Q: The target is Immunity protein 8 from Paenibacillaceae, possibly a single domain of it: MLIHKKEDYILIKPSLKFLGVAFPPDSDDDFWVVLSAEIGEEGSKGVDVFYFNLTTPKRLMYVLQNQKAVFKRGLIIVDKYDYETAKKIIQDIILECKGETWHEVRSNIMKYCMSEYGD

The starting nanobody, numbered sequentially along its chain, is: EVQLVESGGGLVQAGGSLRLSCAASGFRVFIANMDWYRQAPGKQRVVVASIDDGVRTDYSNSVKGRFTISRDNAKNTVYLQMNSLKPEDTAVYYCAADSYRSSRGGPAYWGQGTQVTVSS

Folding the sequences together gives this model.
């Protein structure tokens, strides 16, 4: 008599559908922006909205002149603003966020950002 | 397109209270630095309260202890609770928004303003 163990699950793969910015930078190397990412299941049309923080060393130094420390979940630090580079970085991050359900995928993504509900 | 719409202004007796609301559209209020400014007759527009994209708040000395800024993420709205109002608080109050750590020297977006008049 053979006992079968179900270990092969199809994982849901997140896909970045759109990336936008409400407050675009006015300098390539001195900014702190929030990027809105529409992320959904690969091959599906539905999305949830997530917010990523992107900044540069110059802006961090400016902020630290008025604050003792910076604390922000999943802060991405780059040397300059480049939309395509930011998009690639976020795509690479979410590739690590696969899961058996969308809820699990969403929970993994939220380790790096905030959801549209502020959590 | 970003819009900020203030409401809740009016005429109130000295010592009274008012609550101003700023309904935002085109962005989520929790990703931005949100400010209340006021402009008294013949004066420059000055900031009176700020709330960052976290929990930090800041107030001008003239309103500290009397005014409270708060945010309701579900309604995408920022509030200014004004207590112990004085005639000197008479002004047009403006809601304003910018990225939290902007170096532009002023907010990117402004509302139309709401009049607050405090009678003695």
């Amino acid at each position: 008599m053979l006992i079968h163990k179900k270990e092969d699950y199809i994982l849901i793969k997140p896909s970045l559908k759109f990336l936008g910015v409400a407050f675009p930078p006015d300098s390539d190397d001195d900014f702190w922006v929030v990027l809105s990412a529409e992320i959904g299941e690969e091959g599906s049309k539905g999305v949830d909205v997530f917010y990523f923080n992107l900044t540069t060393p110059k802006r961090l130094m400016y902020v630290l002149q008025n604050q003792k420390a910076v604390f922000k979940r999943g802060l991405i630090i780059v040397d300059k603003y480049d939309y395509e580079t930011a998009k690639k970085i976020i795509q690479d991050i979410i590739l690590e966020c696969k899961g058996e359900t969308w809820h699990e995928v969403r929970s993994n993504i939220m380790k790096y950002c905030m959801s549209e509900y502020g959590d | 397109e970003v819009q900020l719409v203030e409401s809740g202004g009016g005429l109130v007796q000295a010592g009274g209270s008012l609550r101003l609301s700023c309904a935002a559209s085109g962005f989520r209020v929790f990703i931005a630095n949100m400010d209340w400014y006021r402009q008294a007759p013949g004066k420059q527009r000055v900031v009176v309260a700020s709330i960052d994209d976290g929990v930090r708040t800041d107030y001008s000395n003239s309103v500290k202890g009397r005014f409270t800024i708060s945010r309701d993420n579900a309604k995408n709205t920022v509030y200014l609770q004004m207590n112990s109002l004085k005639p000197e608080d008479t002004a047009v109050y403006y809601c304003a928004a910018d990225s939290y750590r902007s170096s532009r020297g002023g907010p990117a977006y402004w509302g139309q303003g709401t009049q607050v008049t405090v009678s003695s």

A: All structures and binding effects discussed here are computed, not measured.

Q: What do S99N and S103P do in the binder's CDR3?

A: S99 rests against target F23, and S103 hydrogen-bonds to target R59. The pair is predicted to be beneficial and becomes the baseline. N99 hydrogen-bonds to the backbone of target F23 and W32 and touches both, plus V33. P103 lies against target R59 and Y62, while binder R28 gains a salt bridge to target E116. The longer amide probably anchors the loop and proline may stiffen it, though their effects are not separated.

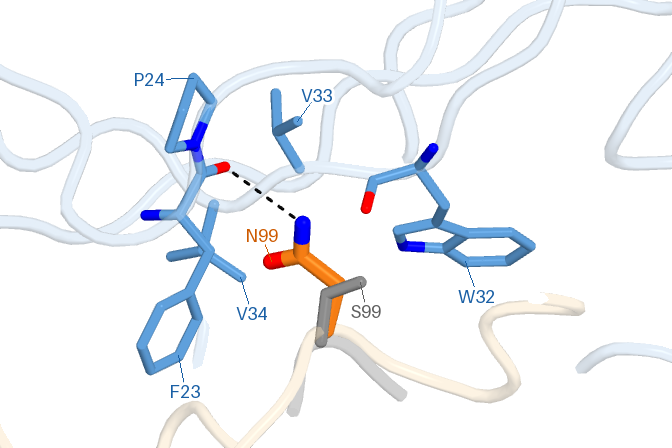
S99N near target F23, W32 and V33, with the old side chain gray, the new one orange and target residues blue. Here and below, any dashes link polar atoms that lie close in one sampled model; the description keeps to bonds found in a majority of the models.

Q: What about R28N with R101T?

A: R28 meets target Y51 and E116, while R101 touches target V63 and hydrogen-bonds to Q67. Computed binding goes down sharply, so the baseline stays. No reliable pose emerges, leaving the loss of R28's charge pairing as only a possible cause.

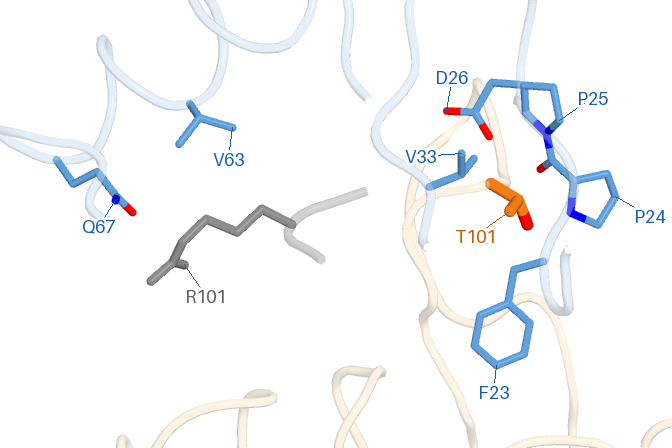
R101T overlaid on the earlier pose, with target F23, V63 and Q67.

Q: How do N99P and R101G fare?

A: N99 bonds to the target backbone, and R101 reaches target V63 and Q67. This variant underperforms in silico and is dropped. P99 keeps only target F23, G101 makes little contact, and binder R28 loses its salt bridge. Proline cannot supply the amide's hydrogen bonds, which likely contributes.

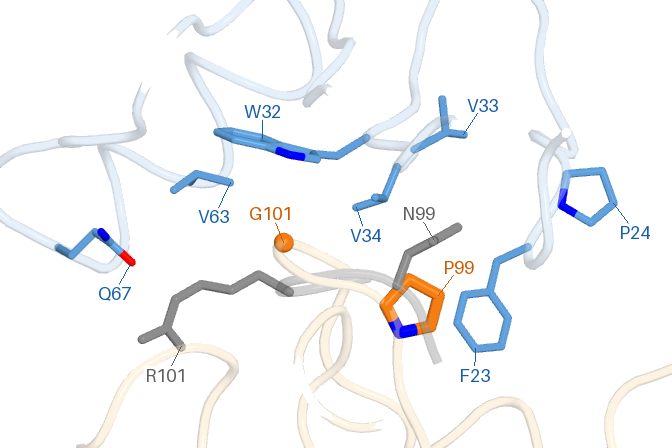
N99P and R101G with target F23, W32, V63 and Q67.

Q: And I31L, D53Y, R101L and P103S together?

A: I31 sits against target V34, Y51 and M114, and D53 forms a salt bridge with target K72. R101 contacts target V63 and Q67, and P103 target R59 and Y62. The set is predicted to weaken binding greatly and is not kept. L31 shifts toward target A22 and S36, while Y53 takes up target V34 and Y51 and bonds to target N53. L101 meets target W32, and S103 makes only glancing contact. Losing the salt bridges to target K72 and E116, along with a backbone bond from binder N99, may outweigh the new packing.

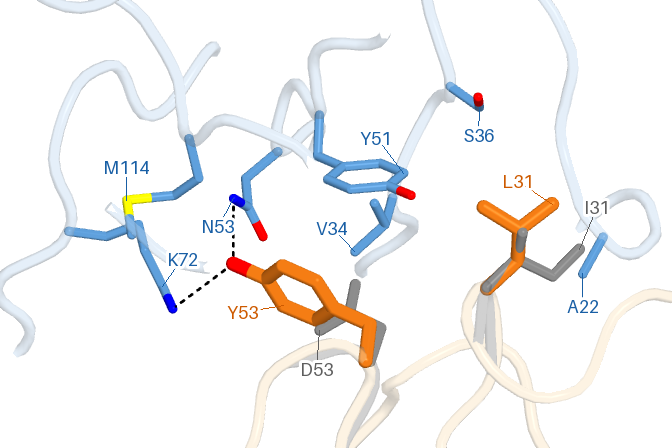
D53Y and I31L with target V34, Y51, N53 and K72, the old binder overlaid on the new pose.

Q: What happens with F30Y, I31Y, R101Y and Y109P?

A: F30 and I31 in CDR1 share target Y51 and M114, R101 meets target V63 and Q67, and Y109 leans on target F23. The variant is predicted to be strongly deleterious and is discarded. Its placement is uncertain, so crowding by the tyrosines and lost aromatic packing on target F23 are only guesses.

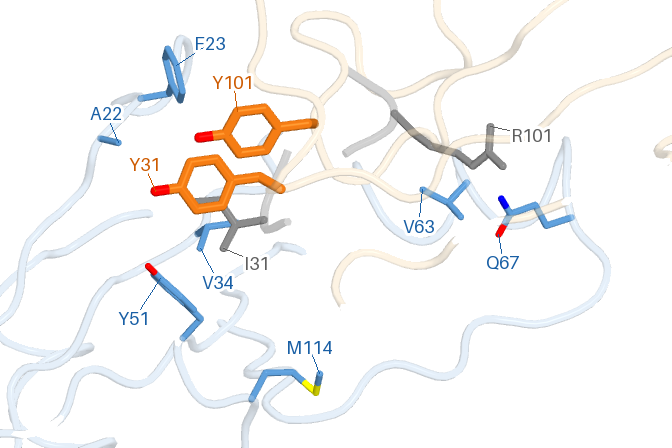
I31Y and R101Y with target V34, Y51, V63 and Q67.

Q: How about F30W and R101K?

A: F30 lies along target Y51, M114, S115 and E116, and R101 spans target V63 and Q67. Computed binding falls steeply, leaving the baseline in place. W30 extends to target Y117 and G118, and K101 keeps target V63 without the hydrogen bond. Binder R28 loses its salt bridge, and binder I31 and D53 lose target M114, suggesting that the larger ring displaces its neighbors.

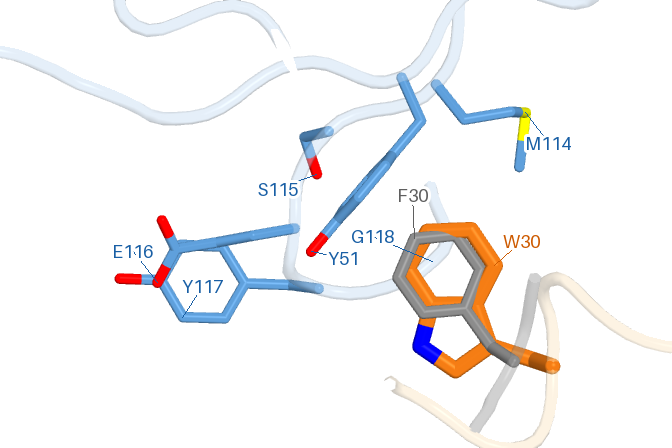
F30W with target Y51, M114, E116 and Y117.

Q: What comes of D53Q with R101G?

A: D53, in CDR2, pairs with target K72 and touches M114, while R101 contacts target V63 and Q67. This variant outperforms in silico, and both substitutions carry forward. Q53 keeps target M114 and hydrogen-bonds to target N53 and K72. G101 only skims the surface, and binder R104 loses a salt bridge to target D26. Glutamine's reach may suit this polar site, and glycine may let CDR3 settle, but neither can be credited alone.

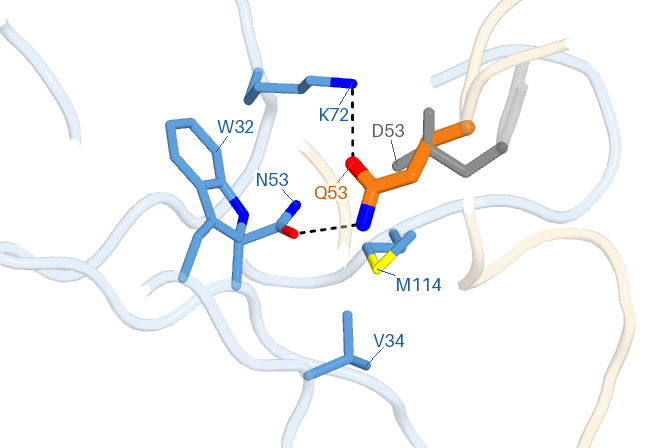
D53Q with target N53, K72 and M114.

Q: What follows from Q53D, N99V, G101L and P103S?

A: Q53 bonds to target N53 and K72, and N99 to the target backbone. G101 has little contact, and P103 rests on target Y62. The variant is far inferior by the score and is set aside. D53 regains its salt bridge and L101 reaches target W32 and R59, but V99 has no stable partner and S103 only grazes the target. Losing the amide hydrogen bonds is a plausible cause.

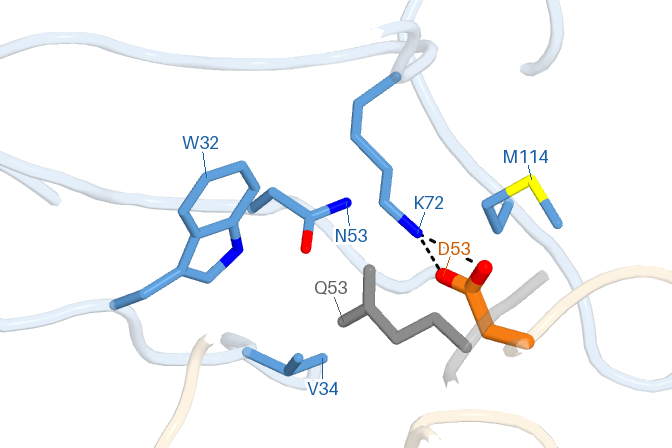
Q53D with target W32, N53 and K72.

Q: And A32Y with N99F?

A: Binder A32 and N99 both touch target F23, with N99 also bonding to the backbone there and at target W32. Predicted binding weakens greatly, so neither is retained. Both new rings contact target F23, and Y32 adds target V34. However, the backbone bonds vanish, as do binder R28's salt bridge and Y100's bond to target Q67. Aromatic bulk seems a poor replacement for these polar links.

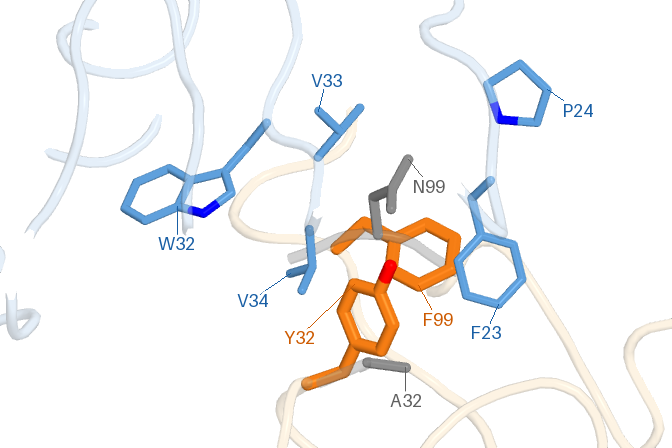
N99F and A32Y with target F23, W32 and V34.

Q: What do F30L, I31L, Y100V and R104P do?

A: F30 and I31 cover the patch around target Y51 and M114. Y100 contacts target W32, V63, Q67 and K72, and R104 brushes target Y62. The set is predicted to be about neutral, and the baseline stands. The binder adopts another pose, with L30 barely reaching target S36, L31 on target G20, V21 and A22, V100 on target W32, and P104 on target Y62 and V63. New contacts may offset lost ones, so this says little about each residue's value in the original pose.

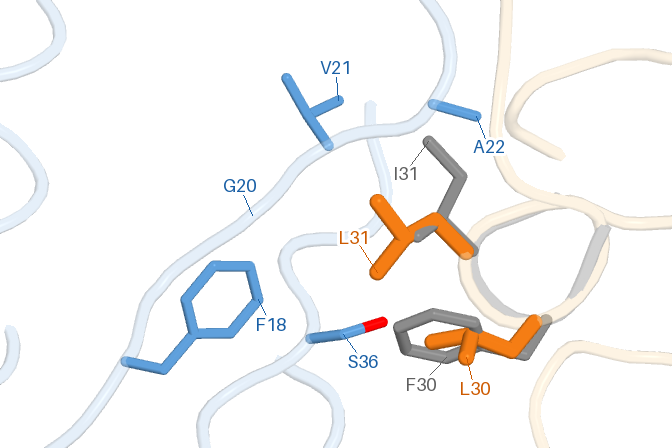
I31L and F30L with target G20, V21, A22 and S36, the old binder overlaid on the new pose.

Q: How do I31V, N33V, G54D and A108N fare?

A: I31 touches target V34, Y51 and M114, while the other three have no lasting contact. Computed binding goes up, making this the baseline. V31 keeps the same partners, D54 forms a salt bridge with target K72, binder V33 stays unengaged, and N108 grazes target F23. The added charge pair is the likeliest explanation, though it is not isolated.

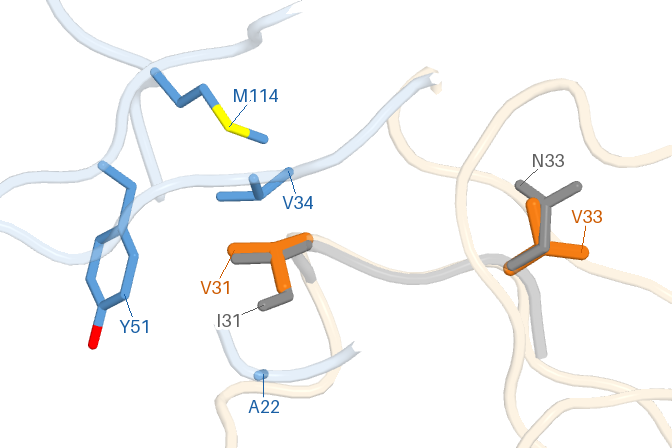
I31V and N33V with target V34, Y51 and M114.

Q: What about A32Y, R56I, D98W and N99Y?

A: A32 touches target F23, D98 just brushes it, R56 hydrogen-bonds to target Q67, and N99 holds the target backbone. The variant underperforms by a wide margin in silico and is dropped. It yields no dependable pose. Three large rings may overfill the space around target F23.

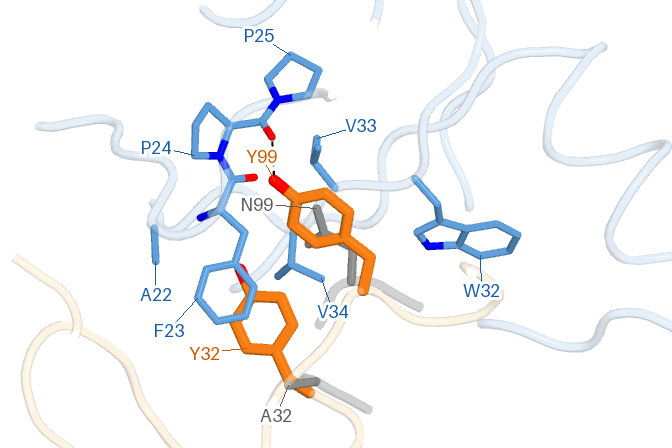
N99Y and A32Y with target F23, W32 and V33.

Q: And R28Y, R56L, N99A and S102N?

A: R28 pairs with target E116, R56 bonds to target Q67, and N99 to the target backbone. S102 lightly touches target D26, R59 and Y62. These substitutions are predicted to be highly deleterious and are not adopted. The binder cannot be placed with confidence, perhaps because several polar anchors disappear together.

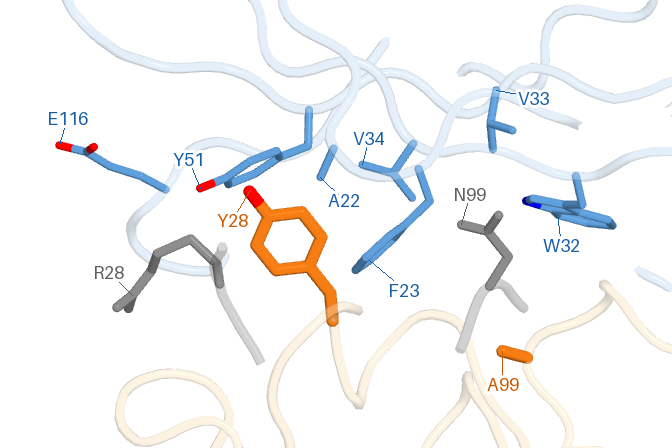
N99A and R28Y with target F23, W32, Y51 and E116.

Q: What is the effect of G101R with Y109F?

A: G101 skims target R59, Y62 and V63, and Y109 rests on target F23. Computed binding drops a long way, so the baseline holds. F109 keeps target F23, while R101 touches target V63 and bonds to R59 and Q67. Binder N99 trades its backbone bond at target W32 for one at P24, and binder Y100 loses target K72. Arginine may shift the loop, but the contacts do not readily explain so large a drop.

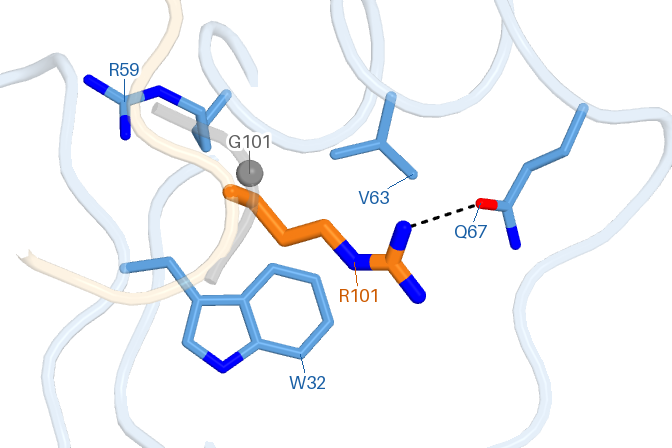
G101R with target W32, R59, V63 and Q67.

Q: How about V31I, R56N, N99D and P103S?

A: V31 meets target V34, Y51 and M114, and P103 target Y62. R56 bonds to target Q67, and N99 to the target backbone. The variant is inferior by the score and is not kept. I31 and S103 preserve those contacts, but N56 disengages and D99 turns to a salt bridge with target R59. Despite new polar links elsewhere in CDR3, the swap at 99 may be costly, since aspartate lacks asparagine's side-chain hydrogen-bond donor.

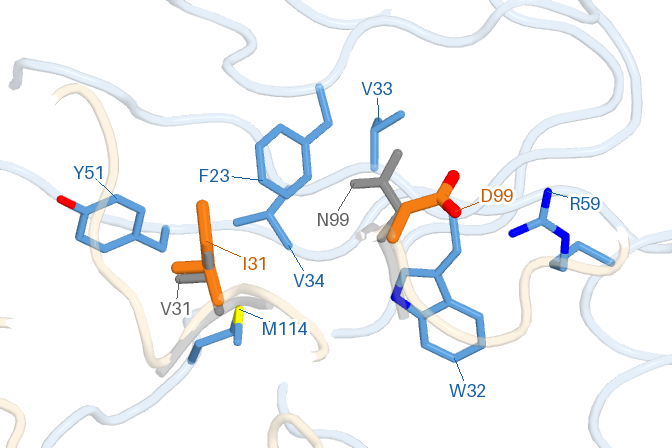
N99D and V31I with target F23, W32, Y51 and R59.

Q: What happens with A97Y and N99L?

A: Both old residues touch target F23, and N99 bonds to the backbone of target F23 and W32. The pair is predicted to weaken binding and is dropped. Y97 stays on target F23, but L99 hardly engages, binder A32 loses target F23, and binder Y100 loses its bond to target Q67. Leucine is close to asparagine in size, which hints that the amide matters, although tyrosine's bulk may also contribute.

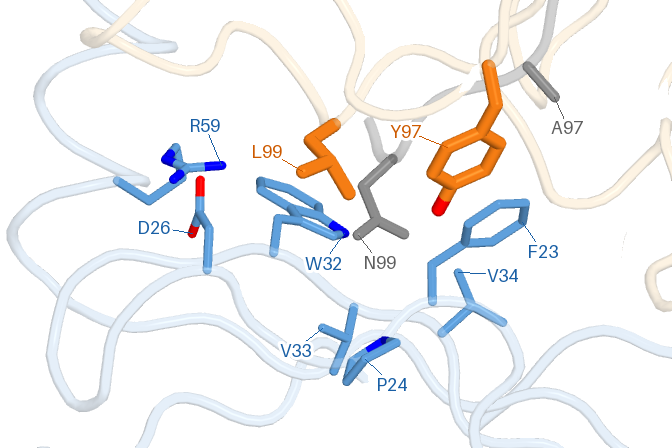
N99L and A97Y with target F23, W32 and R59.

Q: Which design is best overall?

A: It carries I31V, N33V, D53Q, G54D, S99N, R101G and S103P. It far outperforms the start in silico, with a confidently predicted interface. Its sequence is: EVQLVESGGGLVQAGGSLRLSCAASGFRVFVAVMDWYRQAPGKQRVVVASIDQDVRTDYSNSVKGRFTISRDNAKNTVYLQMNSLKPEDTAVYYCAADNYGSPRGGPNYWGQGTQVTVSS

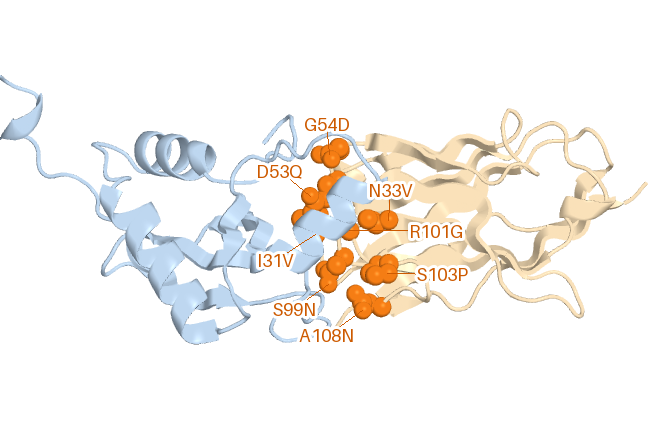
The final complex, with the target pale blue, the binder pale orange and side chains that differ from the start as orange spheres.

Q: What does this target want from a binder?

A: The predictions favor surrounding target F23 with binder V2, F27, A32, A97 and Y109, while an asparagine at 99 bonds to the neighboring target backbone. In CDR1, they favor hydrophobic F30 and V31 against target Y51 and M114, with a positive R28 opposite target E116. In CDR2, an amide at 53 and an acid at 54 suit target K72, and R56 bonds to target Q67. In CDR3, they favor aromatic Y100 against target W32 and V63, glycine at 101, and proline at 103 against target Y62.

The predictions argue against replacing binder N99, giving up R28's charge, or adding bulk at binder positions 30, 32, 97 and 101. Because every variant combines substitutions, these preferences are inferences from recurring patterns.